Mutating a two-helix minibinder against a Pantoea gp53-like domain

The binder covers a stretch of β-strands on a gp53-like domain-containing protein from Pantoea, a largely hydrophobic surface bordered by polar and charged loops. Nothing here has been tested at the bench: the structures and all changes in binding are computed.

Target sequence: NLGLGEAAIRNGITALDSDDGWMSVPVSIGGKVRNIIIQWGTWRSGTTADNYKCNITFPIPFPVKCACVTTSTGVSTPDYEFSSAYRSLRQQVSIGSPGRTGADAHFFIESGDVGHSRCFSWLAIGF

Starting binder, 64 residues: DKSDREAQLEALEAAFEEFMEIMKRRFEENRERYGFSSGAFEEQQRQAEKAFRQLLRVLEEEAQ

Modelled complex:
């Protein structure tokens, strides 16, 4: 599609377009080429536990370091819609010190209906 | 160097645009798998923008 694909090709961008995937962007830094890597994925709970420690494993290791990990929480029930019950659900994900290969994570439900499977999506950027 | 920063900005803007297109397609193709509202998708977009801005700061620090 489209003009965005052309700009990516012109800038040497490559990617693994997968549910858990990555994109690599070559950039000149101080006269040297370095690949900026963006990685993404989804962690899904196999339980309804309201306090759960887990690990994010990146699809590929960052060659140097992970600069940032962000998250967005959700409920992995396909038919779930925003309802008054869902709006009262308060969920958090705390990310521990990210490394080259992953990060520790802690999923936590502060309040609300805890009867649903848990998930969060994550985004990691580094080089 | 200003020309290096202009090239860096162009590359990162292209990366951000490509990333957003990938995420839009994946969200639309996998809507039922995530169970998110439309507001959650907008939150994911805001988080991606923050992450790209943080990346710019890291690159500037590494260039010094």
């Amino acid at each position: 599609n489209l003009g965005l694909g052309e700009a990516a090709i012109r800038n040497g961008i490559t990617a693994l377009d997968s549910d858990d995937g990555w994109m690599s962007v070559p950039v000149s830094i101080g006269g040297k080429v370095r690949n900026i890597i963006i990685q993404w994925g989804t962690w899904r709970s196999g339980t309804t536990a309201d306090n759960y420690k887990c690990n994010i494993t990146f699809p590929i290791p960052f060659p140097v370091k992970c600069a940032c990990v962000t998250t967005s929480t959700g409920v992995s029930t396909p038919d779930y819609e925003f309802s008054s019950a869902y709006r009262s659900l308060r969920q958090q994900v705390s990310i521990g010190s990210p490394g080259r290969t992953g990060a520790d994570a802690h999923f936590f439900i502060e309040s609300g209906d805890v009867g649903h499977s848990r998930c969060f999506s994550w985004l990691a950027i580094g080089f | 160097d200003k020309s290096d920063r202009e090239a860096q900005l162009e590359a990162l803007e292209a990366a951000f645009e490509e990333f957003m297109e990938i995420m839009k397609r994946r969200f639309e193709e996998n809507r039922e798998r995530y169970g998110f509202s439309s507001g959650a998708f907008e939150e994911q977009q805001r988080q991606a923008e923050k992450a790209f801005r943080q990346l710019l700061r890291v690159l500037e620090e590494e260039a010094q």

In the starting model, the binder's helix 1 runs across target V27, V25 and W40 toward the acidic D17 and D19. A connecting loop passes target T42, T73 and G74, and helix 2 returns over target I125 and F127. Each candidate is made from the incumbent, the best design so far, and compared with it. All mutations are in the binder.

1. S37→D adds a negative charge at a loop position with no lasting hold on the target. Predicted binding is essentially unchanged, and the starting design remains the incumbent. The aspartate finds no steady partner either, which may be why it matters little.

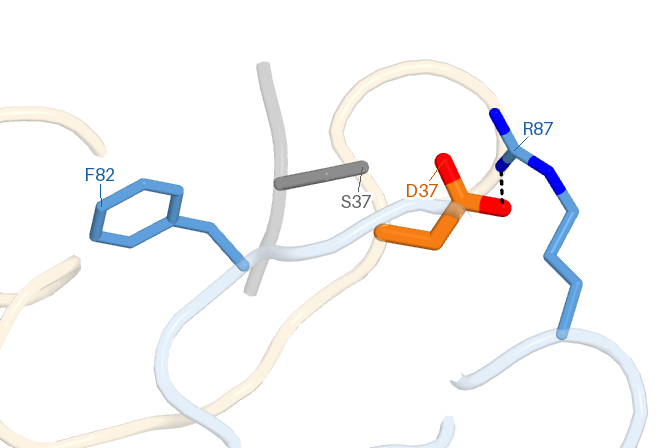
S37→D near target F82 and R87, with the old side chain in gray, the new one in orange and target residues in blue. In every panel, a dashed line is a polar contact in that particular model; the text follows the consensus of the predictions, so the two can differ.

2. Q8→L and A14→M in helix 1 accompany F52→I and Q54→E in helix 2. Q8 lies on target V27 and hydrogen-bonds to the S28 backbone, A14 meets target A7, F52 covers target I38 and I125, and Q54 grazes target C68. The set is predicted to boost binding and becomes the incumbent. L8 keeps V27, E54 settles against C68, and M14 and I52 only brush target N11 and I125, respectively. Binder D4 gains a hydrogen bond to the target G30 backbone. Leucine plausibly suits the nonpolar V27, but no mutation can be credited separately.

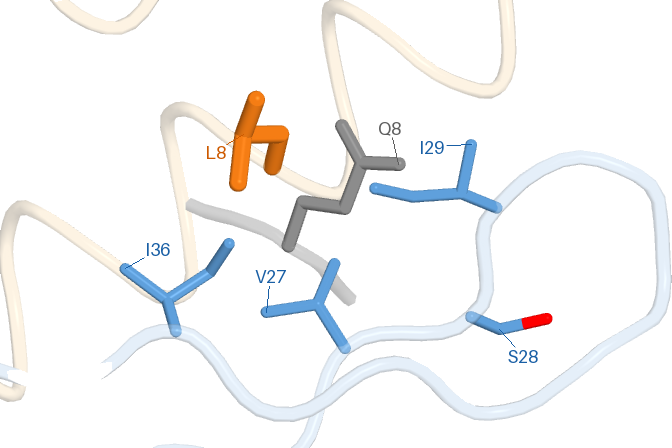
Q8→L beside target V27, S28, I29 and I36.

3. E43→R, E54→D and L55→I all fall in helix 2, where E43 skims target S72, E54 rests on target C68, and L55 sits among target I36, I125 and F127. Together they are predicted to diminish binding and are dropped. R43 hydrogen-bonds to the target T71 backbone and I55 adds target A67 and G126, but D54 loses C68 and binder V58 leaves F127. Aspartate's shorter reach may contribute, as may the poorer helix-forming tendency of aspartate and isoleucine.

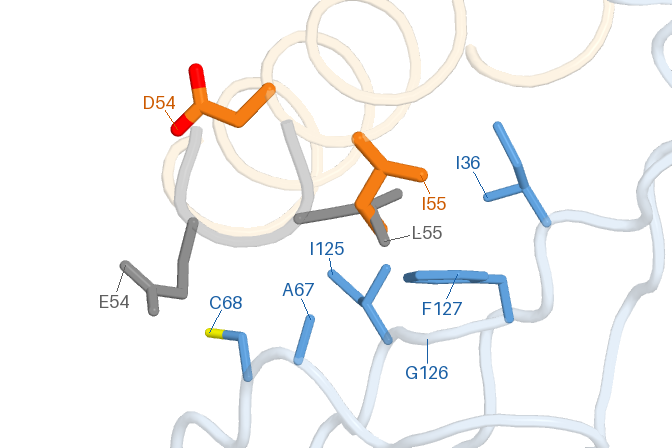
L55→I and E54→D with target I36, A67, C68, I125 and F127.

4. This candidate combines F19→L, A51→I, L59→I and E62→K. F19 nestles among target I38, W40 and L123, while A51 lightly meets target C68, T70 and I125. L59 leans on target F127, and E62 forms a salt bridge with target K65. The combination is predicted to diminish binding sharply and is discarded. The binder can no longer be placed reliably, so its contacts are unknown. Shrinking an aromatic anchor, crowding a small site and facing lysine with lysine are all possible causes.

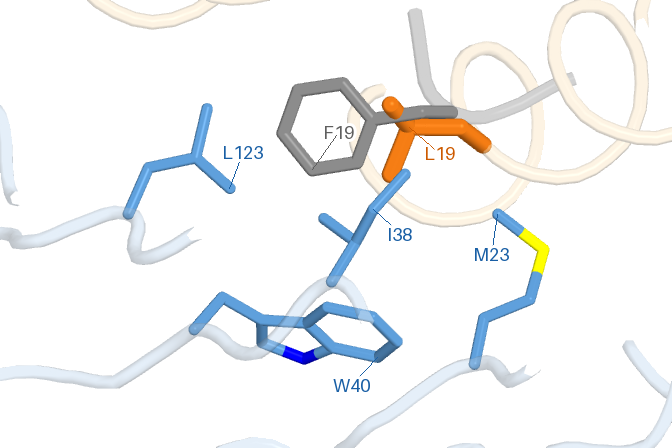
F19→L at target M23, I38, W40 and L123.

5. L12→Q, E29→R, R33→K and L55→A are made together. L12 brushes target I36, E29 has no steady partner, R33 pairs with target D19 close to the positive R44, and L55 touches target I36, I125 and F127. The incumbent stays, since these mutations are predicted to diminish binding. Q12 meets target V27 and R29 pairs with target D17 and D19, but K33 makes only glancing contacts and A55 retains just I125. The lost hydrophobic bulk may outweigh the new salt bridges.

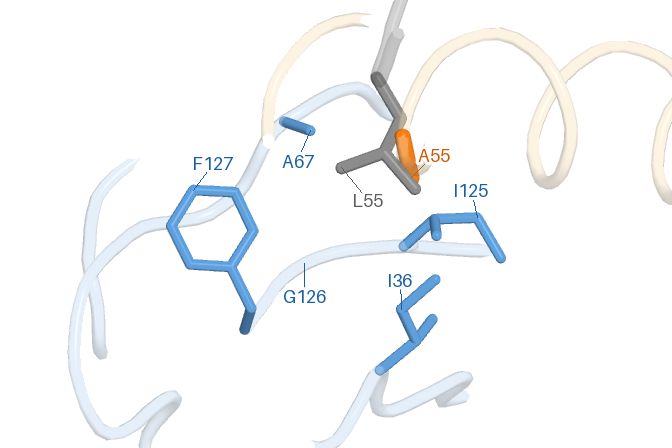
L55→A against target I36, A67, I125 and F127.

6. D4→E and L8→E alter the residues that meet the target G30 backbone and V27, while A51→M and I52→V alter light contacts around target I125. These mutations are predicted to diminish binding greatly, and none is kept. No dependable arrangement of the complex emerges. A charge beside nonpolar V27 or a long methionine in alanine's space could be responsible.

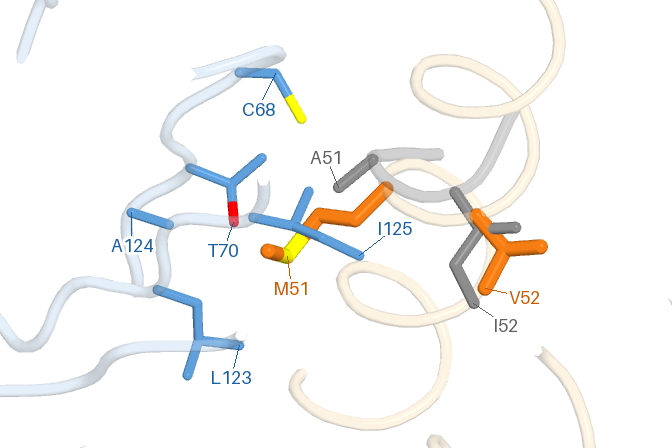
A51→M and I52→V near target C68, T70, L123 and I125.

7. D4→L, E29→A, Y34→F and Q44→T span both helices and the loop. D4 hydrogen-bonds to the target G30 backbone, E29 lacks a steady contact, Y34 lies along target R44 and hydrogen-bonds to it, and Q44 skims target S72 and S121. The candidate is predicted to diminish binding and is set aside. L4 meets target I29, F34 shifts to target T42 and V75, and A29 and T44 hold nothing steadily. The new nonpolar contacts may not repay the hydrogen bonds given up.

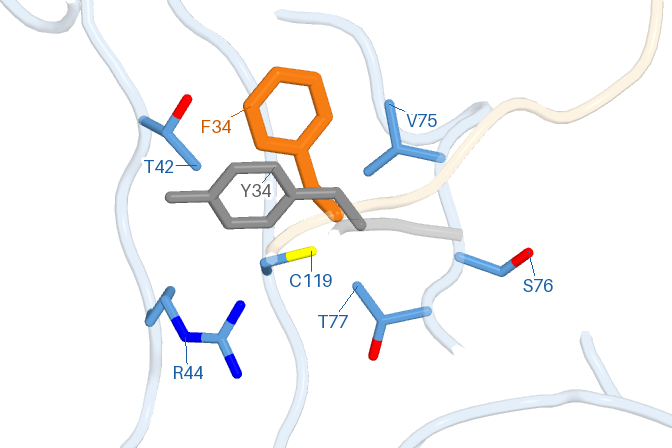
Y34→F among target T42, R44, V75 and S76.

8. Q47→D, E54→A and V58→I change the face of helix 2, where Q47 touches target T70, E54 target C68, and V58 target A67 and F127. The effect, as predicted, is to diminish binding, so the incumbent stands. D47 keeps T70, but A54 and I58 lose their partners and binder L55 slips off target I125, suggesting a less closely seated helix.

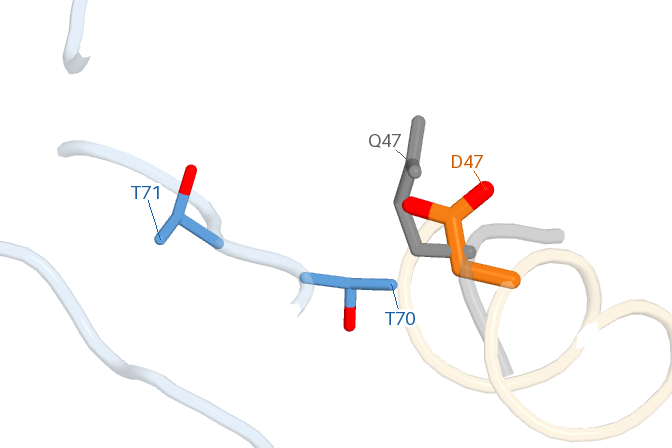
Q47→D beside target T70 and T71.

9. R33→K is now made alone, at a helix 1 position where arginine pairs with target D19 but also approaches the like-charged target R44. This single mutation is predicted to boost binding greatly and gives the new incumbent. Lysine keeps the salt bridge without the close approach to R44. Binder N30 gains a hydrogen bond to D19, and binder S37 forms a backbone hydrogen bond with target G74. Reduced repulsion probably helps the loop settle, a benefit that the other mutations in candidate 5 may have masked.

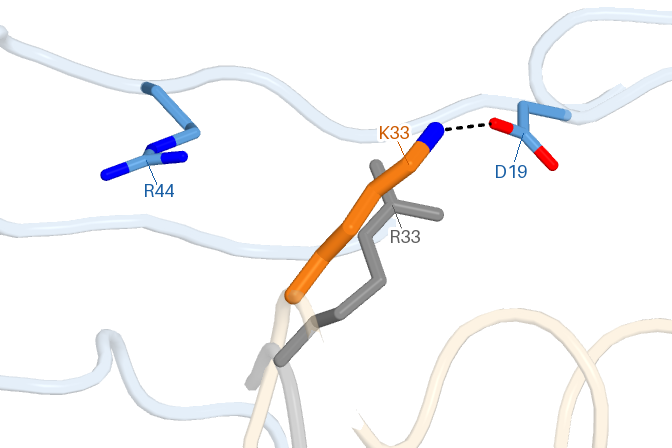
R33→K with target D19 and R44.

10. Y34→F, on its own, removes the hydroxyl from a loop residue touching target T42, R44, V75 and C119. It is predicted to diminish binding and is not retained. F34 keeps T42 and R44 but loses V75 and C119, so tyrosine appears to fill the site better in this background.

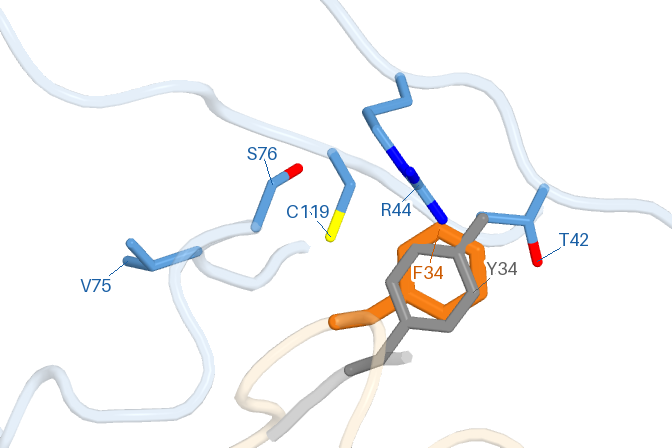
Y34→F with target T42, R44, V75 and C119.

11. I22→F enlarges a helix 1 residue lying against target D17 and W40. The substitution is predicted to diminish binding severely, leaving the incumbent in place. F22 keeps both partners, but elsewhere binder D4 loses target G30, binder E18 loses target A8, and binder R25 loses its salt bridge to D17. In this setting the ring may nudge the helix out of position.

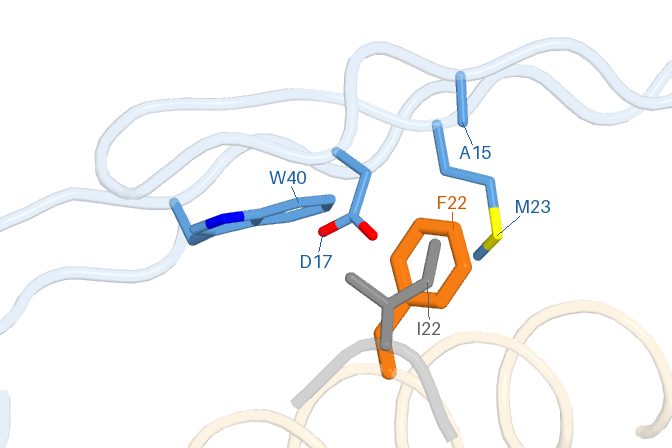
I22→F near target A15, D17, M23 and W40.

12. E43→T shortens a helix 2 side chain that rests on target S72 and hydrogen-bonds to it. The model predicts that this will diminish binding substantially, and glutamate is kept. Threonine makes no lasting contact, and the binder's loop loses both the Y34 contact with target V75 and the G35 backbone bond to target S76. Glutamate's reach may help secure the neighboring loop.

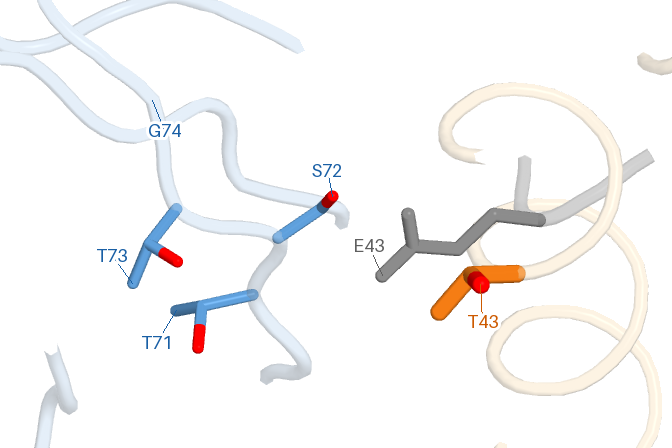
E43→T alongside target T71, S72, T73 and G74.

13. G35→W places a large side chain on a loop residue whose backbone hydrogen-bonds to that of target S76. Also predicted to diminish binding steeply, it is discarded. Tryptophan merely grazes target G74 and V75, the S76 bond disappears, and binder F36 and S37 lose V75 and G74, respectively. Glycine's small size and flexibility probably allow the backbones to meet.

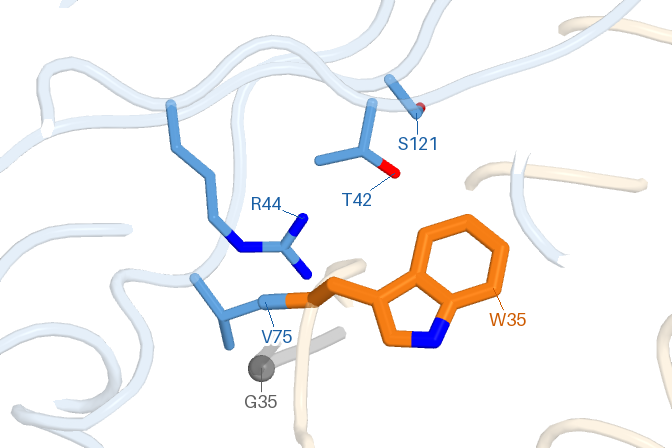
G35→W near target T42, R44, V75 and S121, with the old binder laid onto the new pose.

14. D4→V, F19→L and R25→F change helix 1, where D4 bonds to the target G30 backbone, F19 contacts target I38, W40 and L123, and R25 pairs with target D17. The trio is predicted to diminish binding drastically and is dropped. The model finds no trustworthy placement for the binder. F19→L is shared with candidate 4, which makes it a suspect, but removing the charge of R25 could also matter.

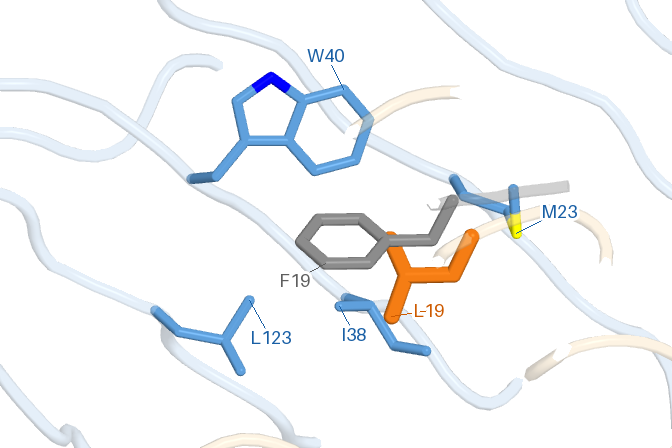
F19→L beside target M23, I38, W40 and L123.

15. A7→E, Y34→F and I52→F are combined. A7 has no steady partner, Y34 touches target T42, R44, V75 and C119, and I52 only skims target I125. This candidate is predicted to boost binding and takes over as incumbent. E7 brushes target S28, F34 lies on T42 and V75, and the restored F52 again covers target I38 and I125. Since Y34→F alone was unfavorable, fuller hydrophobic contact at position 52 is a plausible source of the gain, though it is not isolated.

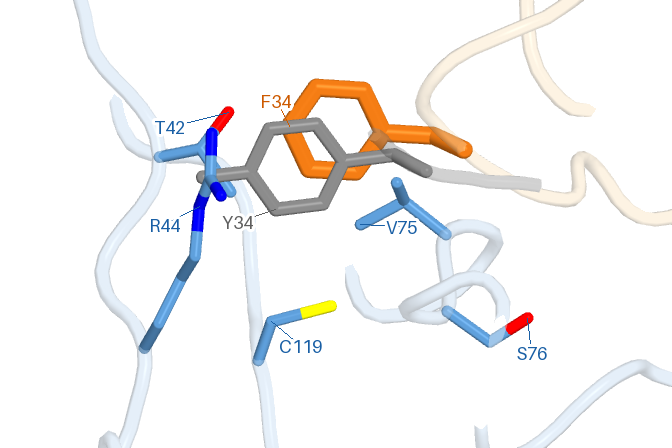
Y34→F amid target T42, R44, V75, S76 and C119.

16. E7→D shortens a side chain grazing target S28, while F34→K and F36→L replace loop aromatics that both touch target V75, with F34 also on T42. Jointly they are predicted to diminish binding heavily, and the incumbent holds. D7 skims target S28 and G30, but neither K34 nor L36 keeps a steady contact. The loop probably depends on its rings, and lysine may be unwelcome near target R44.

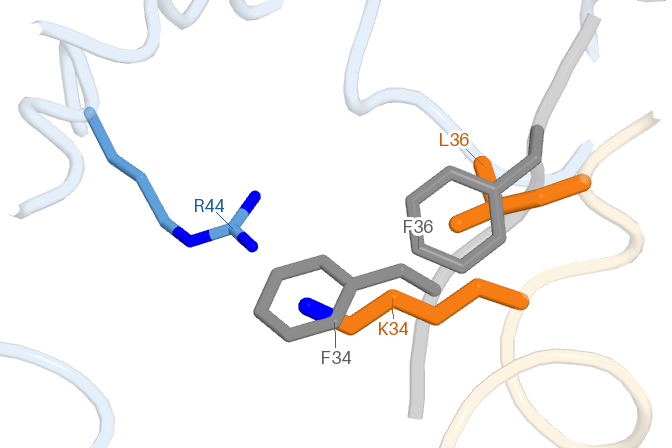
F34→K and F36→L near target R44, with the old binder laid onto the new pose.

17. I22→F returns in the current incumbent, where isoleucine touches target M23 and W40. It is predicted to leave binding much as it is and is not adopted. F22 adds target A15 and D17, while binder M14 and E18 lose some contacts. Binder R25 does not lose its salt bridge this time, so tolerance of the ring seems to depend on the surrounding sequence.

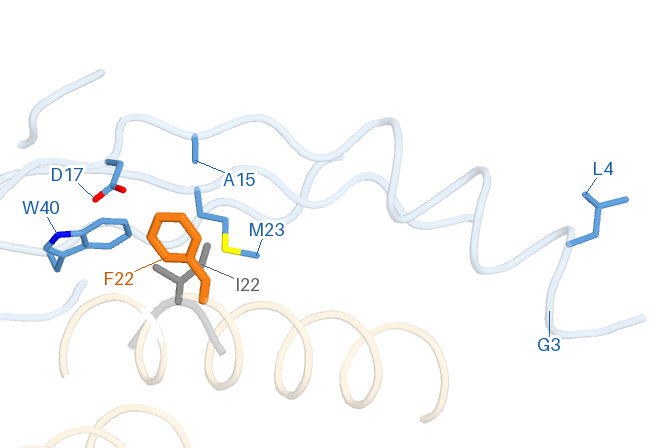
I22→F with target A15, D17, M23 and W40.

18. D4→L, made alone, replaces an aspartate near the start of helix 1 that now only brushes target G30. It is predicted to diminish binding and is not kept. Leucine makes faint contact with target I29, while far away binder K33 loses its salt bridge to target D19 and binder F34 leaves target V75. The local contacts do not explain those distant losses.

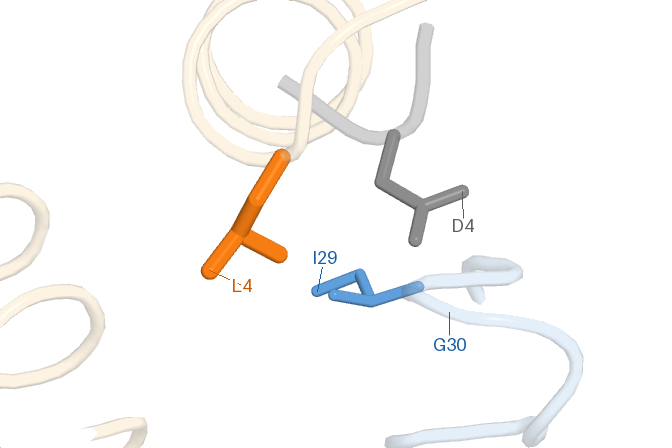
D4→L next to target I29 and G30.

The best design overall is candidate 15, which is predicted to bind far better than the start and has a confidently modelled interface. It carries A7→E, Q8→L, A14→M, R33→K, Y34→F and Q54→E, with position 52 back at phenylalanine.

Final binder: DKSDREELLEALEMAFEEFMEIMKRRFEENREKFGFSSGAFEEQQRQAEKAFRELLRVLEEEAQ

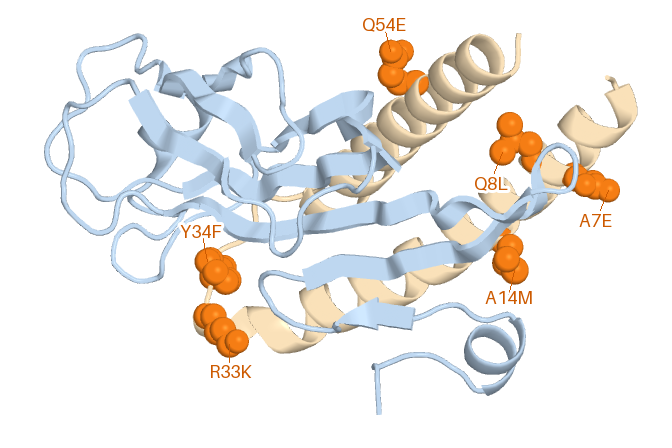
The whole final complex, with the target in pale blue, the binder in pale orange and side chains that differ from the start as orange spheres.

The predictions favor a binder that covers the target's strands with hydrophobic side chains. Binder F19 and I22 sit at target W40, F52 spans target I38 and I125, and L55, V58 and L59 gather around target F127. Most of these positions were mutated only in groups, so their individual weights remain uncertain.

At the acidic edge, the predictions favor positive residues: binder R25 and R26 against target D17 and D19 and, most clearly, lysine over arginine at position 33, where target R44 is close. In the binder's loop they favor glycine at 35 for backbone pairing with target S76 and aromatics at 34 and 36 against target V75, supported by a glutamate at 43 that reaches target S72. The changes to avoid are bulk at 35, a short side chain at 43, leucine at 4 and combinations that strip away the hydrophobic anchors. Phenylalanine at 22 offers no predicted gain and can be costly.